The surface this binder covers is mostly helical: a long strip of leucines, alanines and aromatic rings, with acidic side chains along its edges. It belongs to a HEPN domain-containing protein from Gammaproteobacteria.

Target sequence: MIAEDIAFIHRRISKSQYFYINIKREGIMLYDMCNFTLGEAKELTAQERHLLAQKDFDYSMKSADNFYIAHGLMLERDSLNIAAFLLHQATEHLYSAILLVFTRYKPNSHDLKKLGG

Starting binder: MKTLKEYKEELKNDKPILSRYFSKLGKLKKNGSPNSRSKFKSLLKEARPHVRKIFKILIEVIRKIFFGGDSKTKIKILIKILSQ

The binder is an 84-residue minibinder with three helices. At the start, helix 2 makes most of the contacts, with help from helix 1. All structures and binding effects here are computed rather than measured, so they may be mistaken.

## Trial 1: F55L and L78V

With F55L and L78V, predicted binding goes down. On helix 2, F55 spreads its ring across the target's A64, D65, Y68 and L94, whereas leucine reaches only L94. On helix 3, V78 picks up the target's H50. Losing the ring may be the cost, but the effects of the two changes cannot be separated. The starting design stays.

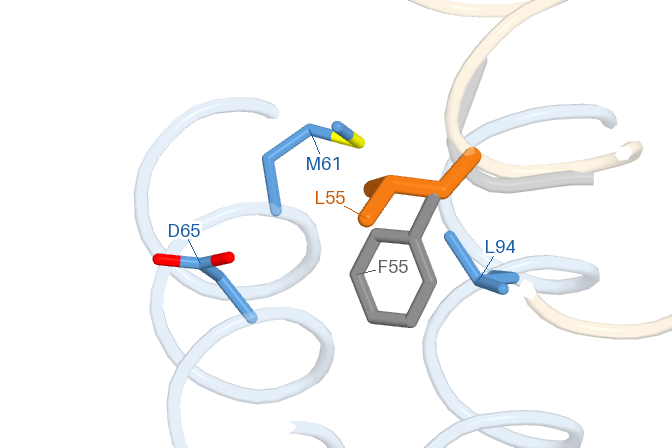
F55L, with the old side chain in gray, the new one in orange, and target residues M61, D65 and L94 in blue. Here and below, any dashes link polar atoms that lie close in one sampled model; a bond that most other predictions lack is treated as absent in the text.

## Trial 2: R37F and A47F

If we introduce R37F and A47F, we see much looser predicted binding. The binder's R37 forms a salt bridge with the target's D78 and hydrogen-bonds to its backbone, and a phenylalanine side chain can do neither. A47F adds bulk where alanine just brushes the target's L87. The variant cannot be placed reliably, so both explanations are inferences.

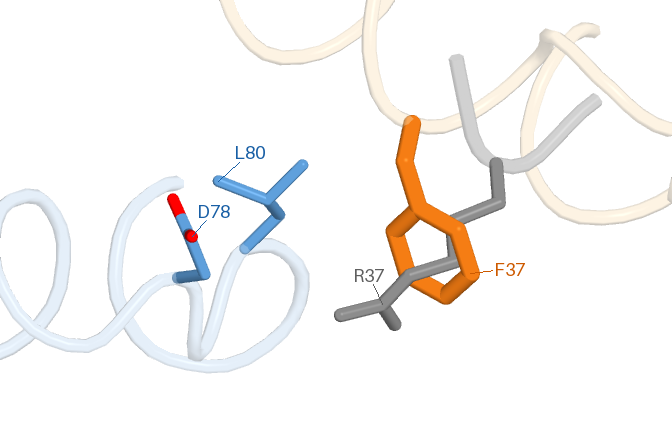
R37F beside target residues D78 and L80.

## Trial 3: L11I and L44A

The variant with L11I and L44A is predicted to engage the target far less strongly than the best design so far. The binder's L44 nestles among the target's H71, A83, A84 and L87, a space alanine probably cannot fill. L11I also reshapes a helix 1 side chain that rests on the target's I98. No dependable arrangement emerges to show which matters more.

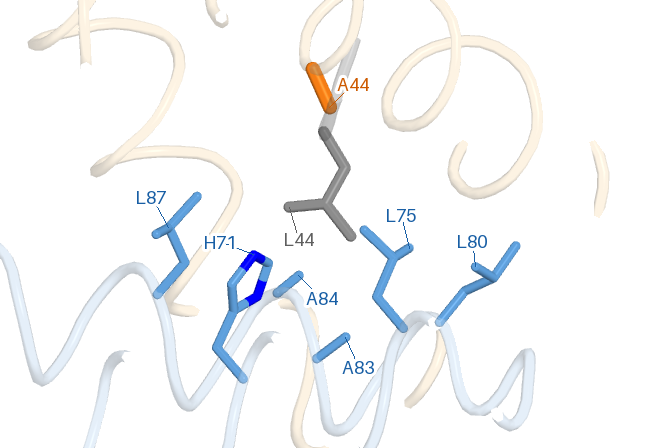
L44A overlaid on the earlier pose, among target residues H71, A83, A84 and L87.

## Trial 4: L44I, L58F and F66I

Introducing L44I, L58F and F66I sharply lowers predicted binding, and leaves the binder's position uncertain. Isoleucine branches closer to the backbone than leucine and may fit poorly at 44, while F58 adds bulk where leucine meets the target's M61 and I98. The binder's loop residue F66 has no lasting contact to lose.

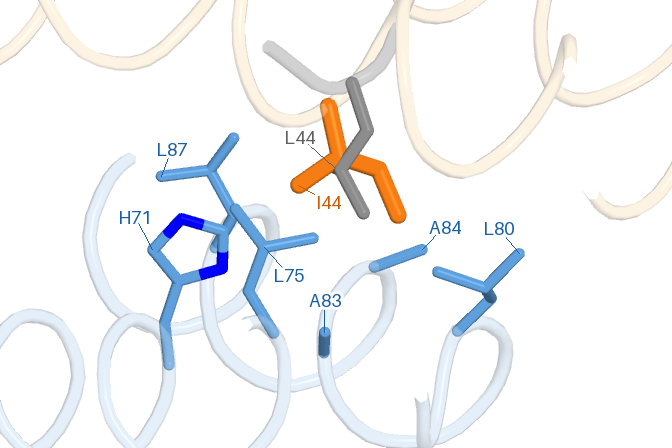
L44I overlaid on the earlier pose, with target residues H71, A83, A84 and L87.

## Trial 5: R37K and F40Y

Carrying R37K and F40Y, the binder is expected to bind less tightly than the best design so far. K37 keeps the salt bridge to the target's D78 but loses the hydrogen bond to its backbone. Y40 gains a hydrogen bond to the target's N81, while the binder's L44 trades the target's H71 for L80. Arginine's forked tip may offer something that charge alone cannot.

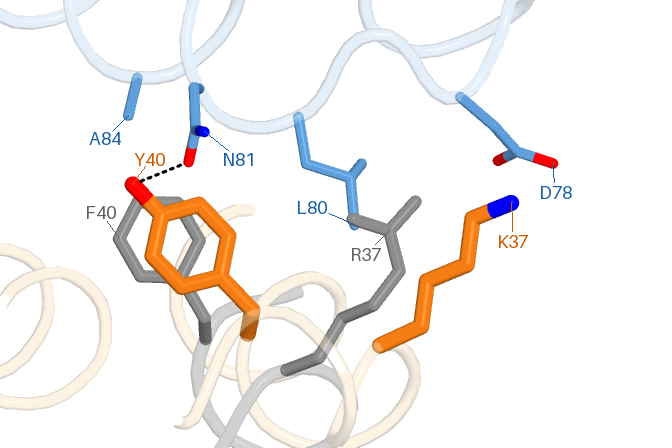
F40Y and R37K with target residues D78, L80, N81 and A84.

## Trial 6: V51A and I79K

There is reason to expect that V51A and I79K make binding much weaker. In mid-helix 2, V51 touches the target's Y68 and L87. Alanine keeps only L87, and the binder shifts. Position 79 makes no consistent contact either way, though a charge there could disturb the binder's own fold.

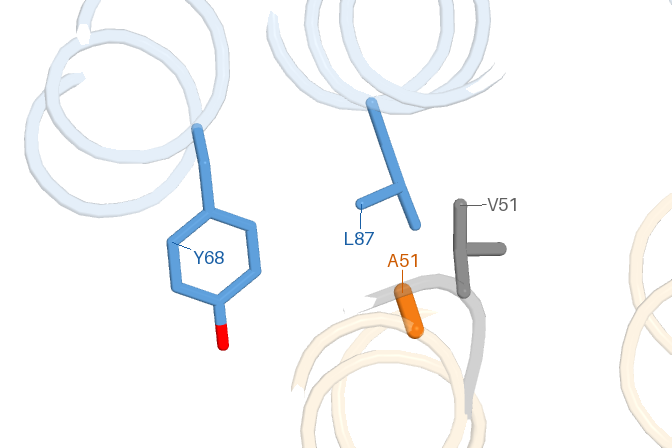
V51A with target residues Y68 and L87.

## Trial 7: A47H, F66Y and F67L

With A47H, F66Y and F67L, computed binding drops steeply. H47 rests more fully on the target's L87 than alanine does. In the binder's loop, Y66 grazes the target's H50, and L67 finds no regular partner. These contacts do not explain the drop.

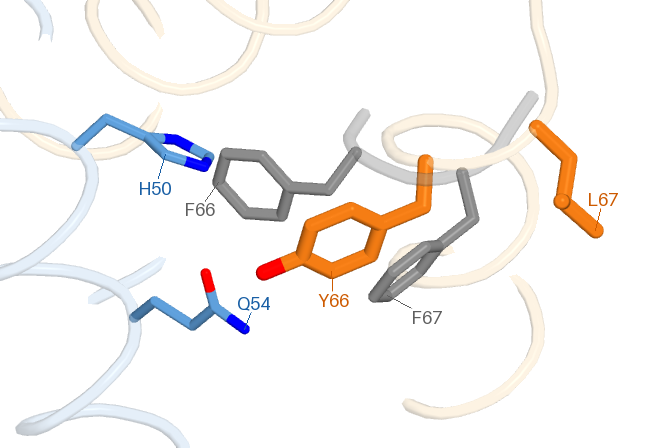
F66Y and F67L with target residues H50 and Q54.

## Trial 8: L18M and L58P

If we introduce L18M and L58P, modelled binding becomes much looser. On helix 1, M18 settles against the target's T91. P58 keeps the target's M61 but loses I98, the binder moves, and its L11 loses a backbone hydrogen bond to the target's Y95. Proline interrupts a helix's hydrogen bonding, so a distorted helix 2 is a plausible cause.

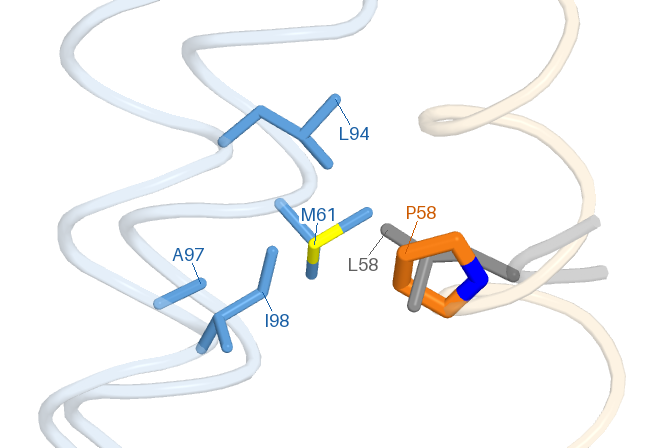
L58P with target residues M61, L94, A97 and I98.

## Trial 9: L58F and L78V

The variant with L58F and L78V is predicted to engage the target less strongly than the best design so far. F58 adds the target's F57 and A97 to leucine's contacts, while V78 has no stable partner. The binder also shifts, suggesting that room for the ring comes at a price.

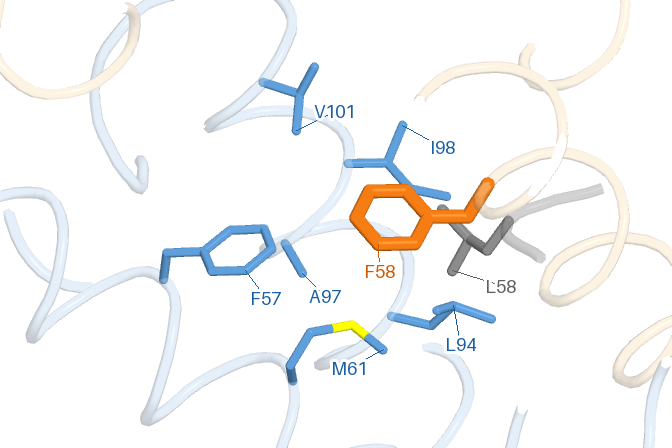
L58F among target residues F57, M61, A97 and I98.

## Trial 10: K15F, F22K and R37E

Introducing K15F, F22K and R37E greatly lowers predicted binding, with no trustworthy placement of the binder. K15F replaces a side chain lying on the target's Y95. F22K puts a charge where a ring covers the target's L87, H88 and T91, and R37E turns the partner of the target's D78 into a fellow acid. Any of these could hurt. The starting design still leads.

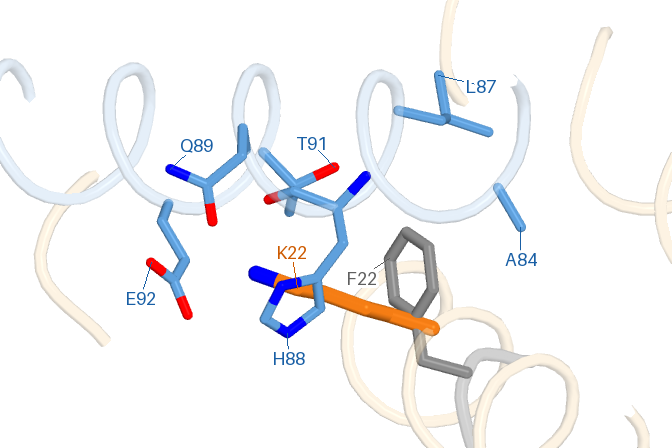
F22K overlaid on the earlier pose, near target residues L87, H88 and T91.

## Trial 11: K29E, I65K and T73R

With K29E, I65K and T73R, the binder is predicted to bind more tightly than the best design so far. At the end of helix 2, I65 has no lasting contact, but lysine lies against the target's V101 and hydrogen-bonds to its backbone. E29 still touches the target's N81, and position 73 remains unengaged.

The binder shifts, so that its R52 gains a hydrogen bond to the target's Y68 and its L58 eases off the target's I98. The new hydrogen bonds may explain the gain, though no change is tested alone. All three are carried forward.

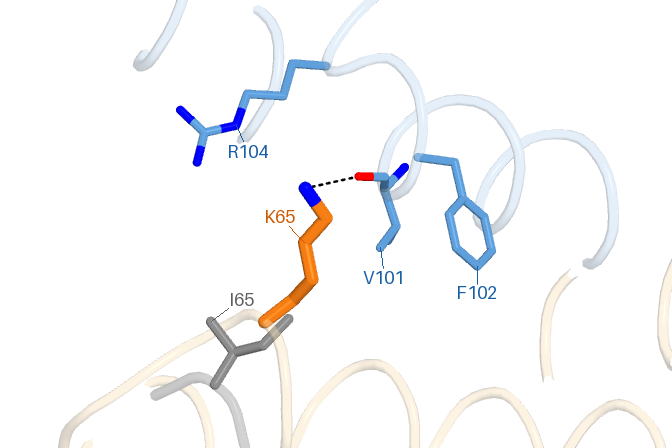
I65K with target residues V101, F102 and R104.

## Trial 12: L11Y, D14E and L58W

We can expect L11Y, D14E and L58W to make binding much weaker than in the new best design. W58 presses on the target's F57, M61, L94, A97 and I98, which leucine only skims, and reaches V101. Meanwhile, binder positions 11 and 15 lose their backbone hydrogen bonds to the target's Y95, and position 14 loses its light touch there. The added bulk may unseat helix 1.

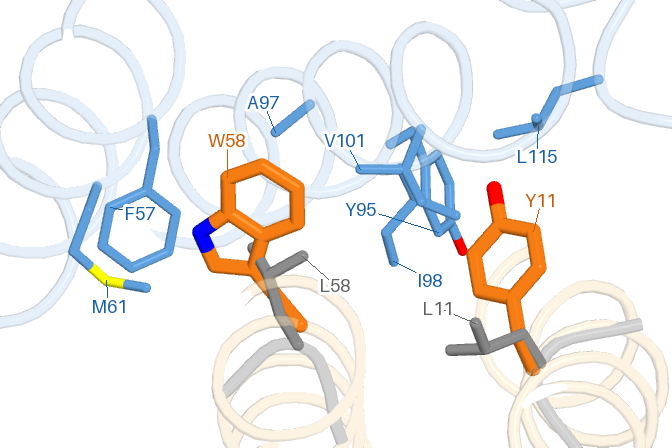
L58W and L11Y with target residues F57, M61, Y95, I98 and V101.

## Trial 13: A47E and D70E

With A47E and D70E, predicted binding falls a long way, and the binder's placement becomes unclear. A47E brings a charge next to the target's greasy L87, where shedding water would be costly. D70E lengthens a helix 3 side chain that hydrogen-bonds to the target's Q54. This trial alone cannot divide the blame.

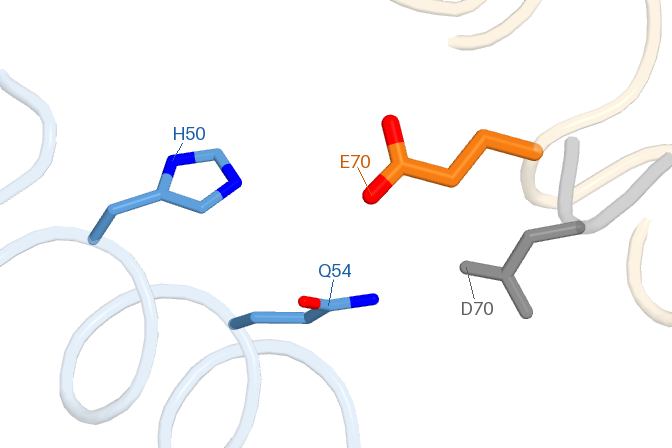
D70E overlaid on the earlier pose, with target residues H50 and Q54.

## Trial 14: F22L and I54V

If we introduce F22L and I54V, we see looser computed binding. L22 keeps the target's H88 but gives up L87 and T91, while V54 still meets the target's L94 and Y95. The binder's R52 also loses its hydrogen bond to the target's Y68. The smaller side chains probably cover this strip less completely.

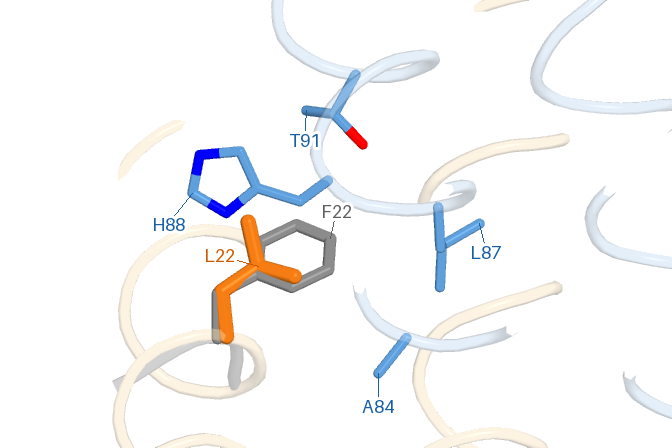
F22L with target residues A84, L87, H88 and T91.

## Trial 15: L58H and D70K

The variant with L58H and D70K is predicted to engage the target far less strongly than the best design so far. H58 hydrogen-bonds to the target's backbone at L94 and I98, but sets a polar ring in oily surroundings. K70 loses the bond to the target's Q54, the binder shifts, and its K74 lets go of the target's F57 and D58. Trouble at either site could be responsible. The trial 11 design stays.

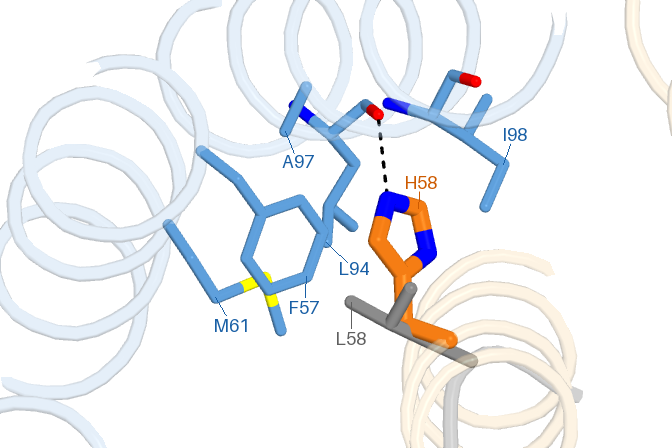
L58H among target residues F57, M61, L94, A97 and I98.

## Trial 16: D70E and K74M

Introducing D70E and K74M raises predicted binding. The longer E70 keeps a hydrogen bond to the target's Q54 and adds bonds to H50 and Y105, despite the like charge of the target's D111 nearby. M74 gives up lysine's salt bridge to the target's D58, but lies against Y105 as well as F57.

Together they appear to fasten helix 3 around the target's Y105, outweighing some lost packing along helix 2. Both are kept. Since D70E also appears in trial 13, the loss there may reflect A47E, or a need for M74 alongside E70.

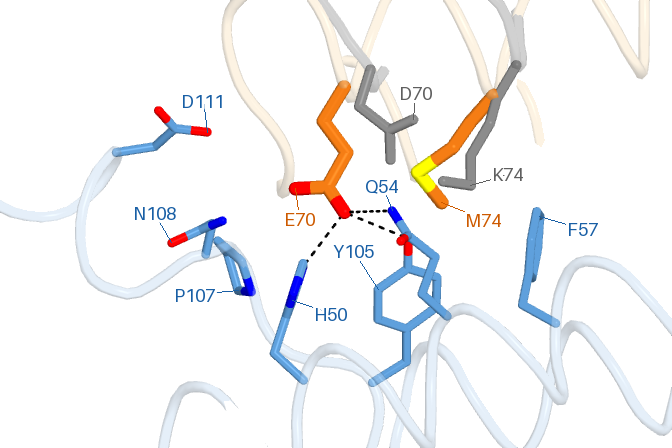
D70E and K74M with target residues H50, Q54, F57, Y105 and D111.

## Trial 17: F55L, K76A and I77L

With F55L, K76A and I77L, the binder is expected to bind about as tightly as the best design so far. L55 again keeps only the target's L94, A76 stays out of the interface, and L77 preserves contact with the target's M61. Gains elsewhere, including a salt bridge from the binder's K80 to the target's D65, may compensate. The ring at 55 seems dispensable in this setting, but the changes are not kept.

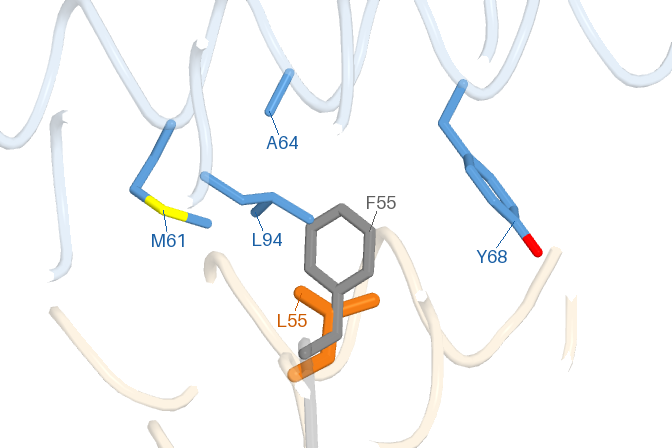
F55L with target residues M61, A64, Y68 and L94.

## What this target wants

The overall best is the trial 16 design, carrying K29E, I65K, D70E, T73R and K74M. It is predicted to bind far better than the start, and its interface is modelled with confidence.

Final binder: MKTLKEYKEELKNDKPILSRYFSKLGKLEKNGSPNSRSKFKSLLKEARPHVRKIFKILIEVIRKKFFGGESKRMIKILIKILSQ

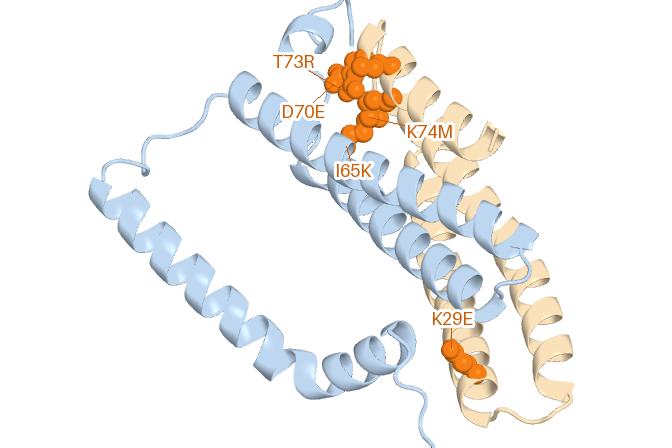
The final complex, with the target in pale blue, the binder in pale orange, and side chains that differ from the start as orange spheres.

Every trial combines changes, so preferences at single positions are inferences. Along the central strip, the predictions favor well-fitted hydrophobic side chains: the binder's F22, L44 and V51 over the target's A83 to T91, and L11, I54 and L58 around the target's L94, Y95 and I98. Binder position 55 can take phenylalanine or, in some company, leucine.

Around that core, they favor polar side chains with reach: arginine at 37 for the target's D78, lysine at 65 for the target's backbone at V101, and glutamate at 70 for the target's H50, Q54 and Y105. Methionine at 74 adds a flexible, oily partner for the target's F57 and Y105.

They disfavor designs that shrink binder positions 22, 44 or 51, enlarge A47, replace R37, put an aromatic ring or proline at 58, or break helix 1's backbone hydrogen bonds to the target's Y95. Overall, the predictions favor keeping the core's fit and extending the grip toward the target's Y105 loop.